# Substitutions in a minibinder against a Hymenobacter DUF3887 protein

The target was a DUF3887 domain-containing protein from Hymenobacter.

Target sequence: MKKLLLFALLSLLTLPAYCQMDHTTLVELFFTEYTALGPDKALEHLYATSAAPQRNRAAFEQQRAALRQLTPEAVGRYYGRQLLRTDGLSWNLAASSYLVRFEQQPVRFTFTFYKANDRWGLYSFKVDTDLAEELTERLRLNYPLVEIRQP

Starting binder: NSKKSKKSRRALKRFLKKLKKAYKEFKKAVKRARKRGGSLRKLNRKYTKIQLREYGKFIKKLDAKDLLKARAALLAYLEALARV

Co-folded model of the target and the binder:
């Protein structure tokens, strides 16, 4: 019999308290499980932190389906992620977006978290795969506000 | 099956050894930061990443039935570290 839970808890109880766990730890845990277990289990575990899983189930399954399409055949190897933006609307609501680097294309994951009382949980998750068009259009439209004109 | 159980026990032992080592280094870093007035939040983030990296190596060695237990234990640990 494996004694994982009991032994781990006994070993961990000797650690001192420090900063309150925040939503960035949940994102780091998601990506850790993404590489170790695959995207499906990682997302299911993150979604289990949601306070209202039934209310948003249809939206969750839509994003889960989008995530499942990121197969090695479709996007190649996963190489990592980097934070693009984080924003807190309050002490209890936060969002972050990550560039996820696949061999054949970039993808963006966006997480929002809500802390109703003392525990952060997933509020929403979104996968965006249409970044090439978005970036191209940004370059075309993102002229300075001063007088750059085509000939 | 007994062979897989031995593999899981060795993986757990290695994981806990790595956590203990990281915790000893974290305690030293916290002492220095408290003397200097440094950021405990930055230290917590750094050592959380180390702990999660070792967790990722550990769960690759586990059966699916043990994954929920391991995740629950890790979350309880991280929550205990976050509380004063």

All structures and binding effects described here were computed, and none was measured.

## Trial 1: arginine 71 to glutamate

Arg71, in the binder's third helix, formed a salt bridge with target Glu33, packed against Leu29 and His45, and hydrogen-bonded to the His45 backbone. With glutamate here, the predicted hold was looser, and the starting design remained the current lead. No reliable pose emerged, probably because reversing the charge turned attraction to Glu33 into repulsion.

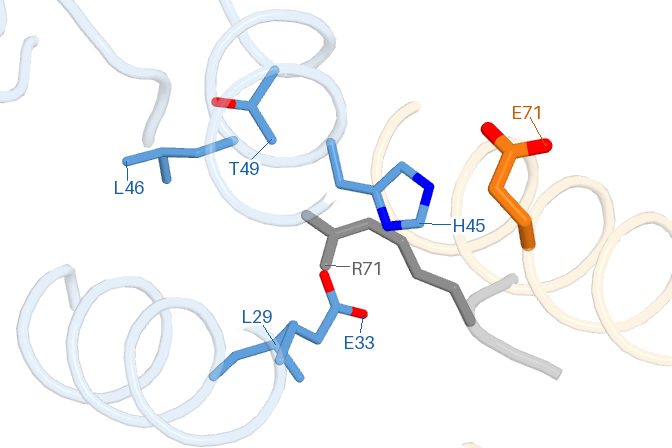
Arginine 71 (gray) to glutamate (orange), overlaid on the earlier pose, with target Leu29, Glu33 and His45 (blue). In every panel, a dashed line is a polar contact in that particular model; a bond that most other predictions lack is treated as absent in the text.

## Trial 2: lysine 69 to tyrosine

Binder Lys69, in helix 3, had no lasting target contact. All told, the tyrosine variant was predicted to bind about as well as the current lead and was not kept. The ring met target Leu6, and binder Leu67 reached target His45, but these additions apparently mattered little.

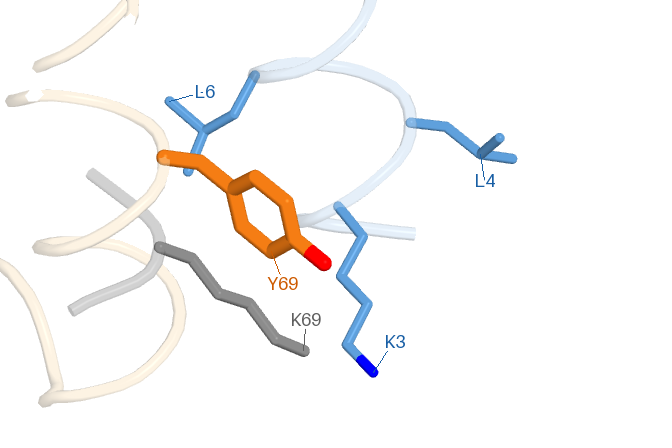
Lysine 69 to tyrosine, with target Lys3, Leu4 and Leu6.

## Trial 3: tyrosine 23 to phenylalanine

Binder Tyr23, in helix 1, rested against target Leu15. The phenylalanine variant looked neither better nor worse in the predictions and was set aside. Its ring touched both Leu12 and Leu15 of the target, suggesting that the hydroxyl was dispensable among these nonpolar neighbors.

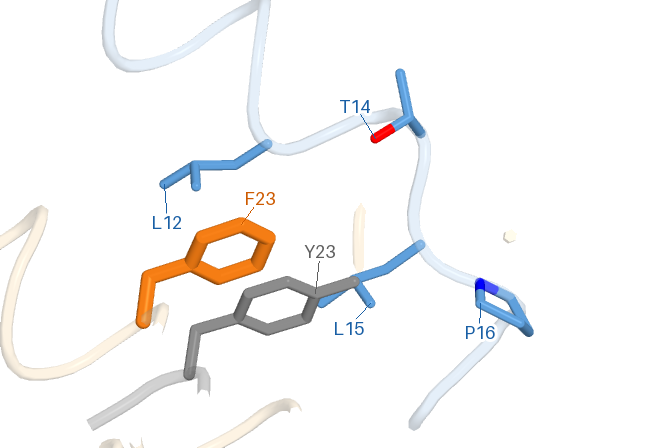
Tyrosine 23 to phenylalanine, with target Leu12 and Leu15.

## Trial 4: alanine 70 to lysine

Binder Ala70, in helix 3, made no consistent target contact. Lysine was a large predicted loss for binding and was discarded. The complex had no dependable pose. A long, positive side chain may have been hard to accommodate near target Lys2, although alanine's contacts offered no explanation.

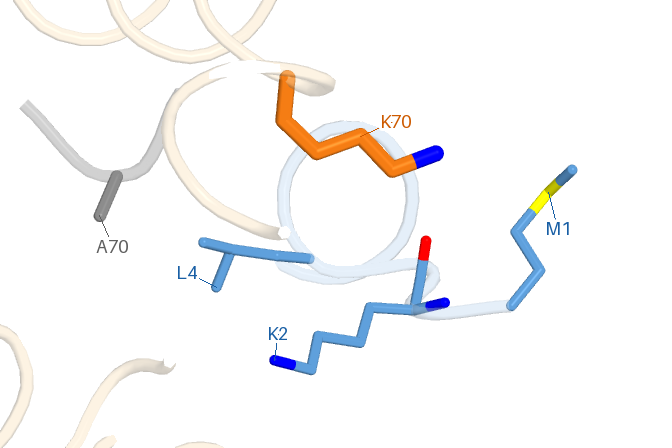
Alanine 70 to lysine, overlaid on the earlier pose, with target Met1, Lys2 and Leu4.

## Trial 5: leucine 74 to valine

Binder Leu74, in helix 3, only grazed target Leu29. With valine, predicted binding was flat, and the current lead stood. The smaller residue brushed target Leu9 instead, so one marginal contact seemed to have replaced another.

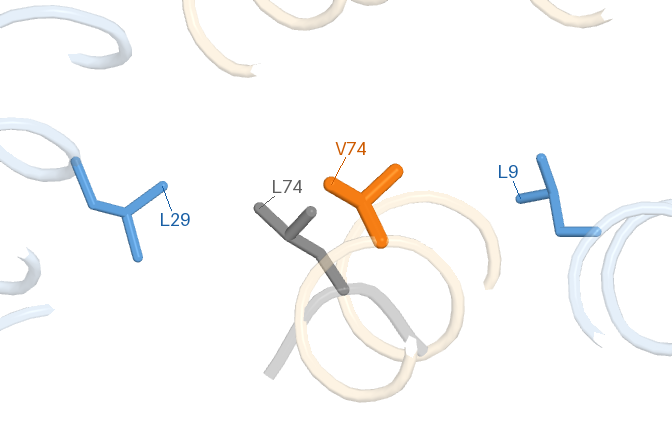
Leucine 74 to valine, with target Leu9 and Leu29.

## Trial 6: tyrosine 55 to phenylalanine

Binder Tyr55, in helix 2, lay against target Leu29 and Glu33 and hydrogen-bonded to the latter. Phenylalanine made the predicted hold far looser and was rejected. The binder could not be placed reliably. Since only the hydroxyl had been removed, its bond to Glu33 was probably central to the interface.

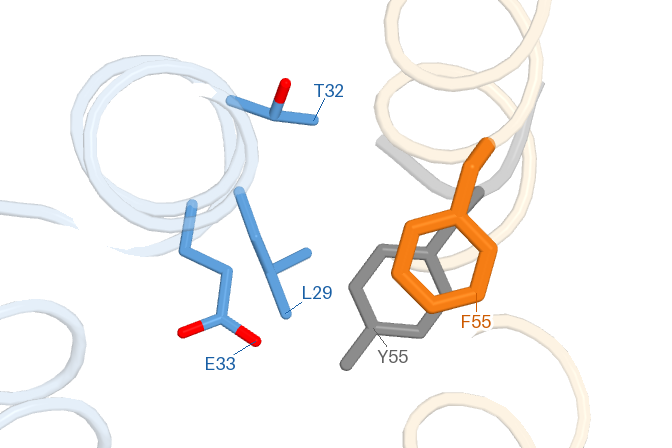
Tyrosine 55 to phenylalanine, with target Leu29, Thr32 and Glu33.

## Trial 7: arginine 83 to glutamate

Binder Arg83, near the end of helix 3, sat close to the similarly charged target Arg119. Overall, the glutamate variant was predicted to bind no differently and was not adopted. It removed the like-charge pairing but found no steady partner, and binder Tyr55 stopped packing against target Glu33. The original repulsion had perhaps cost little.

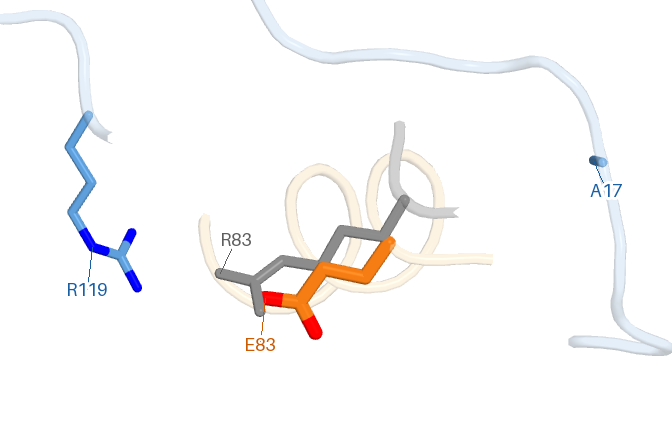
Arginine 83 to glutamate, with target Ala17 and Arg119.

## Trial 8: alanine 80 to asparagine

Binder Ala80, in helix 3, made glancing contact with target Ala17. The asparagine variant looked equivalent to the current lead in modelled binding and was dropped. Asparagine held no contact, and the pose shifted. The binder gained contacts with target Leu4, Ala8 and the Tyr18 backbone while losing some packing on Leu29, changes that may have balanced out.

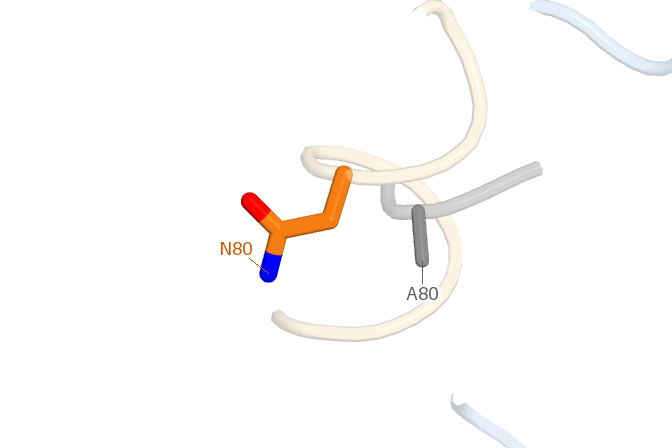
Alanine 80 to asparagine, with no target residue close enough to draw.

## Trial 9: leucine 78 to isoleucine

Binder Leu78, in helix 3, packed against target Met21. Isoleucine amounted to a predicted loss for binding and was not retained. The pose became uncertain. Isoleucine is equally hydrophobic but branches nearer the backbone, so the fit against Met21 probably depended on shape.

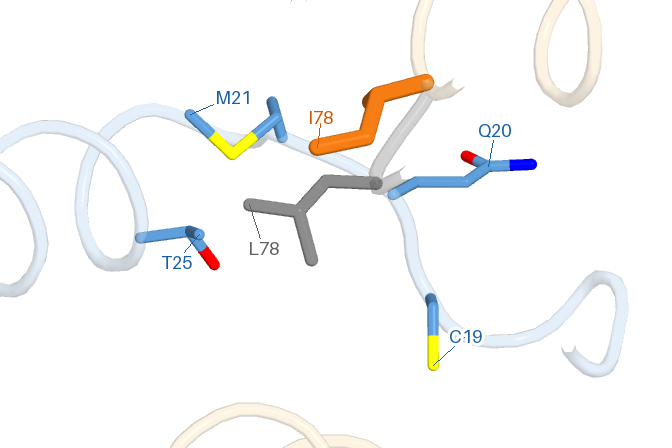
Leucine 78 to isoleucine, with target Cys19, Met21 and Thr25.

## Trial 10: leucine 52 to valine

Binder Leu52, in helix 2, nestled against target Glu28 and Leu29. Computed binding stayed level with valine, leaving the current lead in place. Valine preserved both contacts and added target Thr32, suggesting that a smaller nonpolar residue could cover this patch adequately.

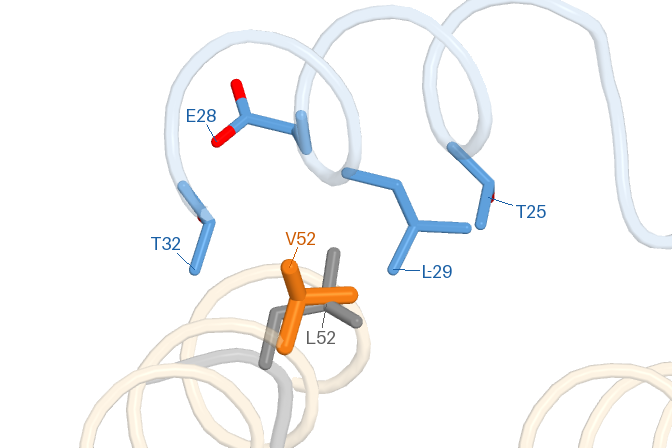
Leucine 52 to valine, with target Glu28, Leu29 and Thr32.

## Trial 11: phenylalanine 26 to tyrosine

Binder Phe26, in helix 1, leaned on target Tyr18. Changing it to tyrosine loosened the predicted hold, and the substitution was abandoned. No convincing pose was found. The added hydroxyl may have been crowded or buried without a hydrogen-bonding partner.

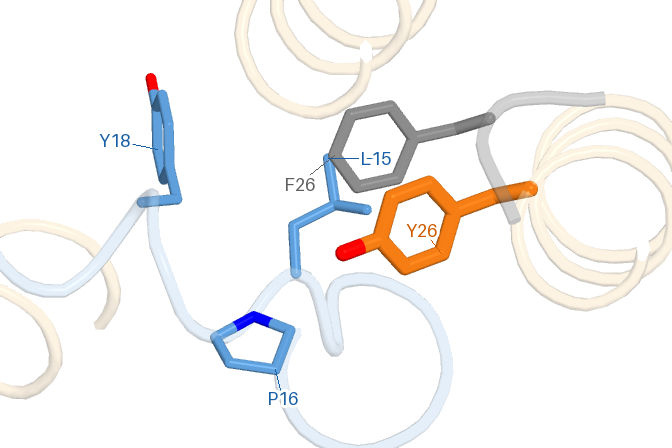
Phenylalanine 26 to tyrosine, with target Leu15, Pro16 and Tyr18.

## Trial 12: leucine 52 to arginine

Binder Leu52, the helix 2 residue touching target Glu28 and Leu29, was next replaced with arginine. On balance, this variant was predicted to bind much more weakly and was discarded. It had no well-defined pose. Although Glu28 offered an opposite charge, the tolerance of valine but not arginine suggested a site suited to compact, nonpolar side chains.

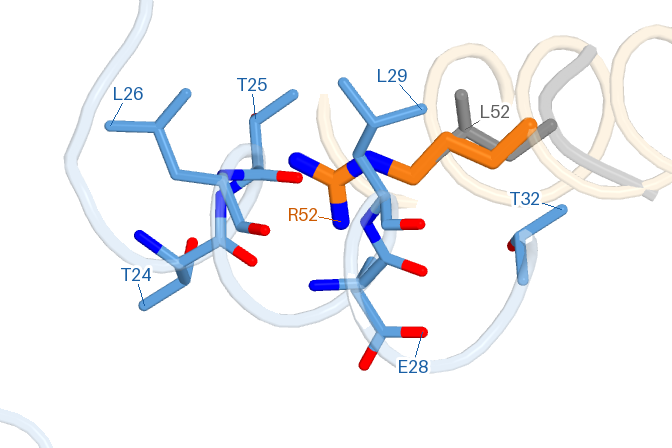
Leucine 52 to arginine, overlaid on the earlier pose, with target Glu28, Leu29 and Thr32.

## Trial 13: leucine 68 to isoleucine

Binder Leu68, early in helix 3, packed against target His45. The isoleucine variant appeared on a par with the current lead in predicted binding and was not kept. Isoleucine lost the contact, while binder Arg71 gained a hydrogen bond to His45 and left target Leu29. Leucine's packing had apparently contributed little.

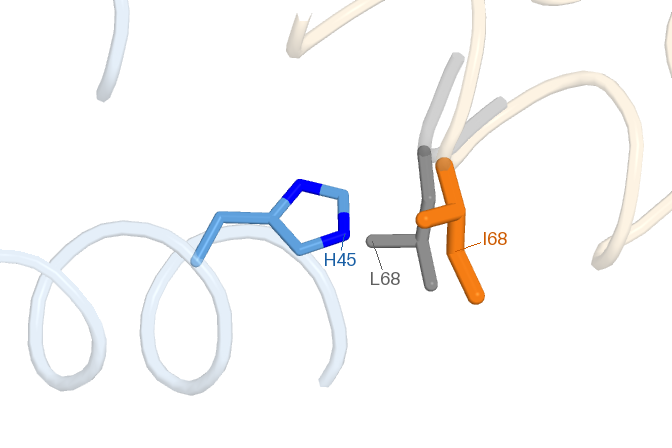
Leucine 68 to isoleucine, with target His45.

## Trial 14: arginine 83 to methionine

Binder Arg83, whose positive charge lay near target Arg119, was changed to uncharged methionine. This proved neutral for predicted binding, and arginine stayed. Methionine merely skimmed target Cys19. With positive, negative and neutral residues faring alike, this end of helix 3 seemed indifferent to charge.

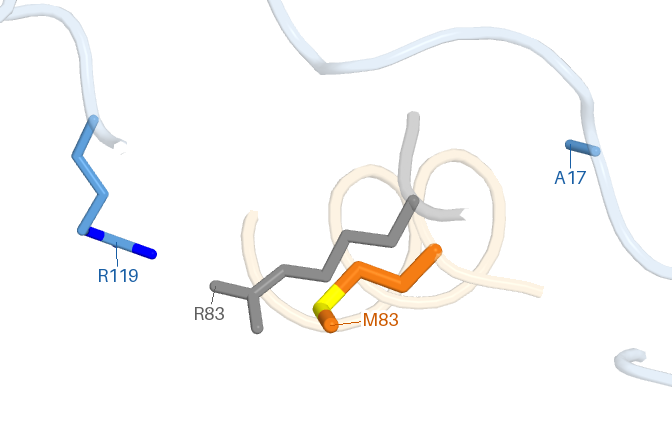
Arginine 83 to methionine, with target Ala17 and Arg119.

## Trial 15: glutamate 79 to lysine

Binder Glu79, in helix 3, packed against target Met21 and formed a salt bridge with Arg119. With lysine, predicted binding fell sharply, and the substitution was rejected. No trustworthy pose remained. Lysine presumably broke the bridge and put a positive charge beside Arg119, at a position more sensitive than 83.

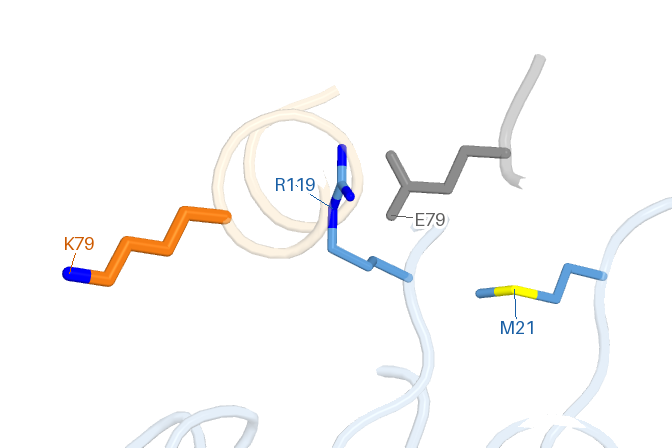
Glutamate 79 to lysine, overlaid on the earlier pose, with target Met21 and Arg119.

## Trial 16: tyrosine 55 to arginine

Binder Tyr55, which covered target Leu29 and hydrogen-bonded to Glu33 from helix 2, was replaced with arginine. The predicted hold was much looser, so tyrosine remained. The pose was unresolved. Arginine could in principle pair with Glu33, but this result and that for phenylalanine suggested that the site needed both the ring and a well-placed hydroxyl.

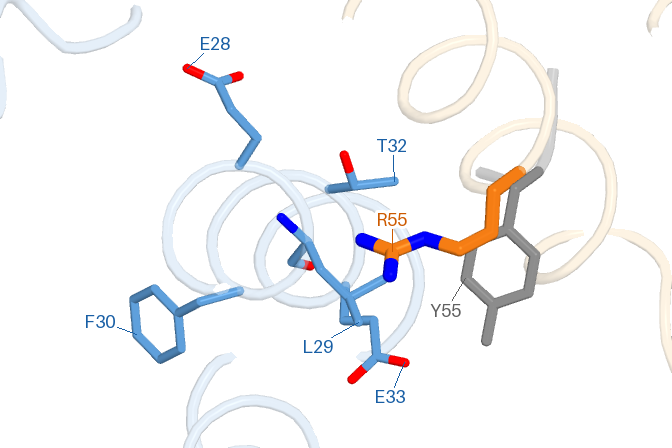
Tyrosine 55 to arginine, overlaid on the earlier pose, with target Leu29, Thr32 and Glu33.

## Trial 17: leucine 68 to glutamate

Binder Leu68, resting on target His45 from helix 3, was changed to glutamate. All told, this variant was predicted to bind far more strongly and became the current lead. Glu68 formed a salt bridge with target Lys41 and a hydrogen bond with His45, which probably outweighed its proximity to the negative Glu44. Neither leucine nor isoleucine could make such bonds. The pose also shifted: binder Arg45 gained a hydrogen bond to target Thr25, and binder Leu75 left target Leu29.

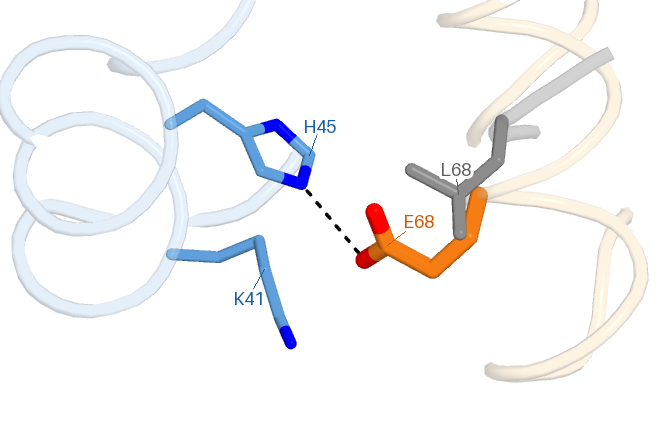
Leucine 68 to glutamate, with target Lys41 and His45.

## Trial 18: alanine 22 to leucine

Binder Ala22, in helix 1, had no steady target contact. The leucine variant looked like a better binder in the predictions and became the current lead, retaining Glu68. Leu22 made no steady contact either, but the pose moved. Binder Ile59 gained packing on target Glu33, while contacts with target Tyr18, Thr25 and Glu28 were lost. These changes did not clearly explain the gain; leucine may have improved packing within the binder.

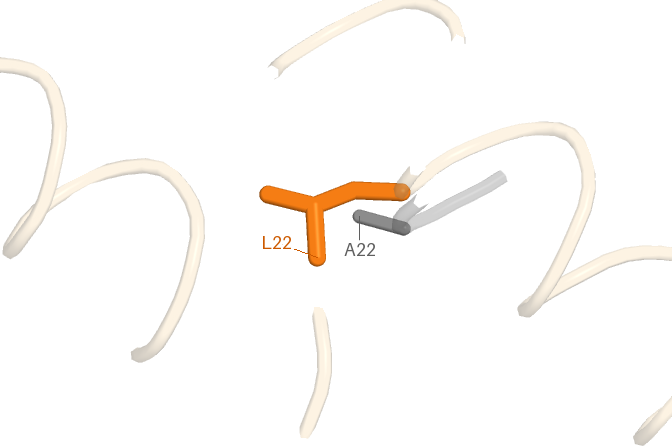
Alanine 22 to leucine, with no target residue close enough to draw.

## Trial 19: tyrosine 77 to arginine

Binder Tyr77, in helix 3, had touched target Leu12 in the starting design but had no persistent contact in the current lead. Arginine had no appreciable effect on predicted binding and was not adopted. It found no partner either, suggesting that the position now lay outside the working interface.

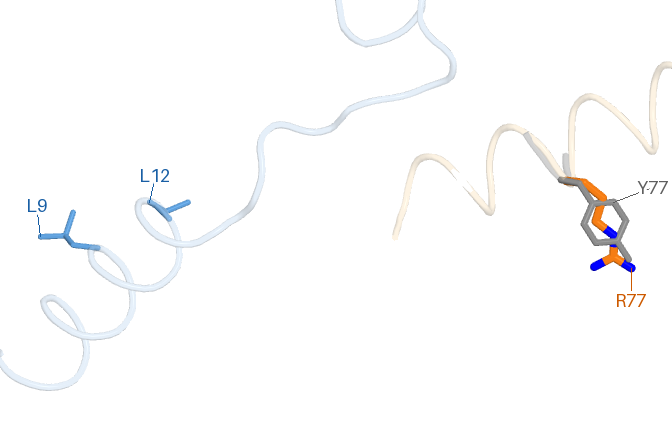
Tyrosine 77 to arginine, with target Leu9 and Leu12.

## The final design and what the target favored

The best design carried two substitutions, leucine 68 to glutamate and alanine 22 to leucine. It was predicted to bind far better than the starting design, with a confidently modelled interface.

Final binder: NSKKSKKSRRALKRFLKKLKKLYKEFKKAVKRARKRGGSLRKLNRKYTKIQLREYGKFIKKLDAKDLEKARAALLAYLEALARV

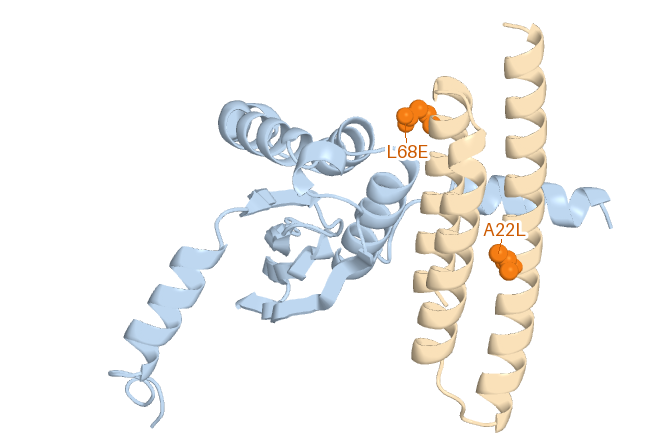
The final complex, with the target pale blue, the binder pale orange and the substituted side chains as orange spheres.

The predictions favored an interface carried by binder helices 2 and 3. At its center, target Glu33 received a hydrogen bond from binder Tyr55 and a salt bridge from binder Arg71. Glutamate at binder position 68 complemented target Lys41 and His45. Nonpolar packing surrounded these bonds: leucine or valine at 52 against target Glu28 and Leu29, and leucine at 78 against target Met21. Binder Ile59, Lys60 and Leu67 together covered target Ala36 and Leu37, although they were never varied. Away from the interface, leucine was preferred to alanine at binder position 22.

The predictions argued against reversing the charge at binder positions 71 or 79, replacing Tyr55 with phenylalanine or arginine, and introducing arginine at 52 or lysine at 70. Even the conservative changes to isoleucine at 78 and tyrosine at 26 were unfavorable. They favored specific polar partners for the target's charged residues, supported by well-fitting hydrophobic side chains, over extra contacts with its N-terminal leucines.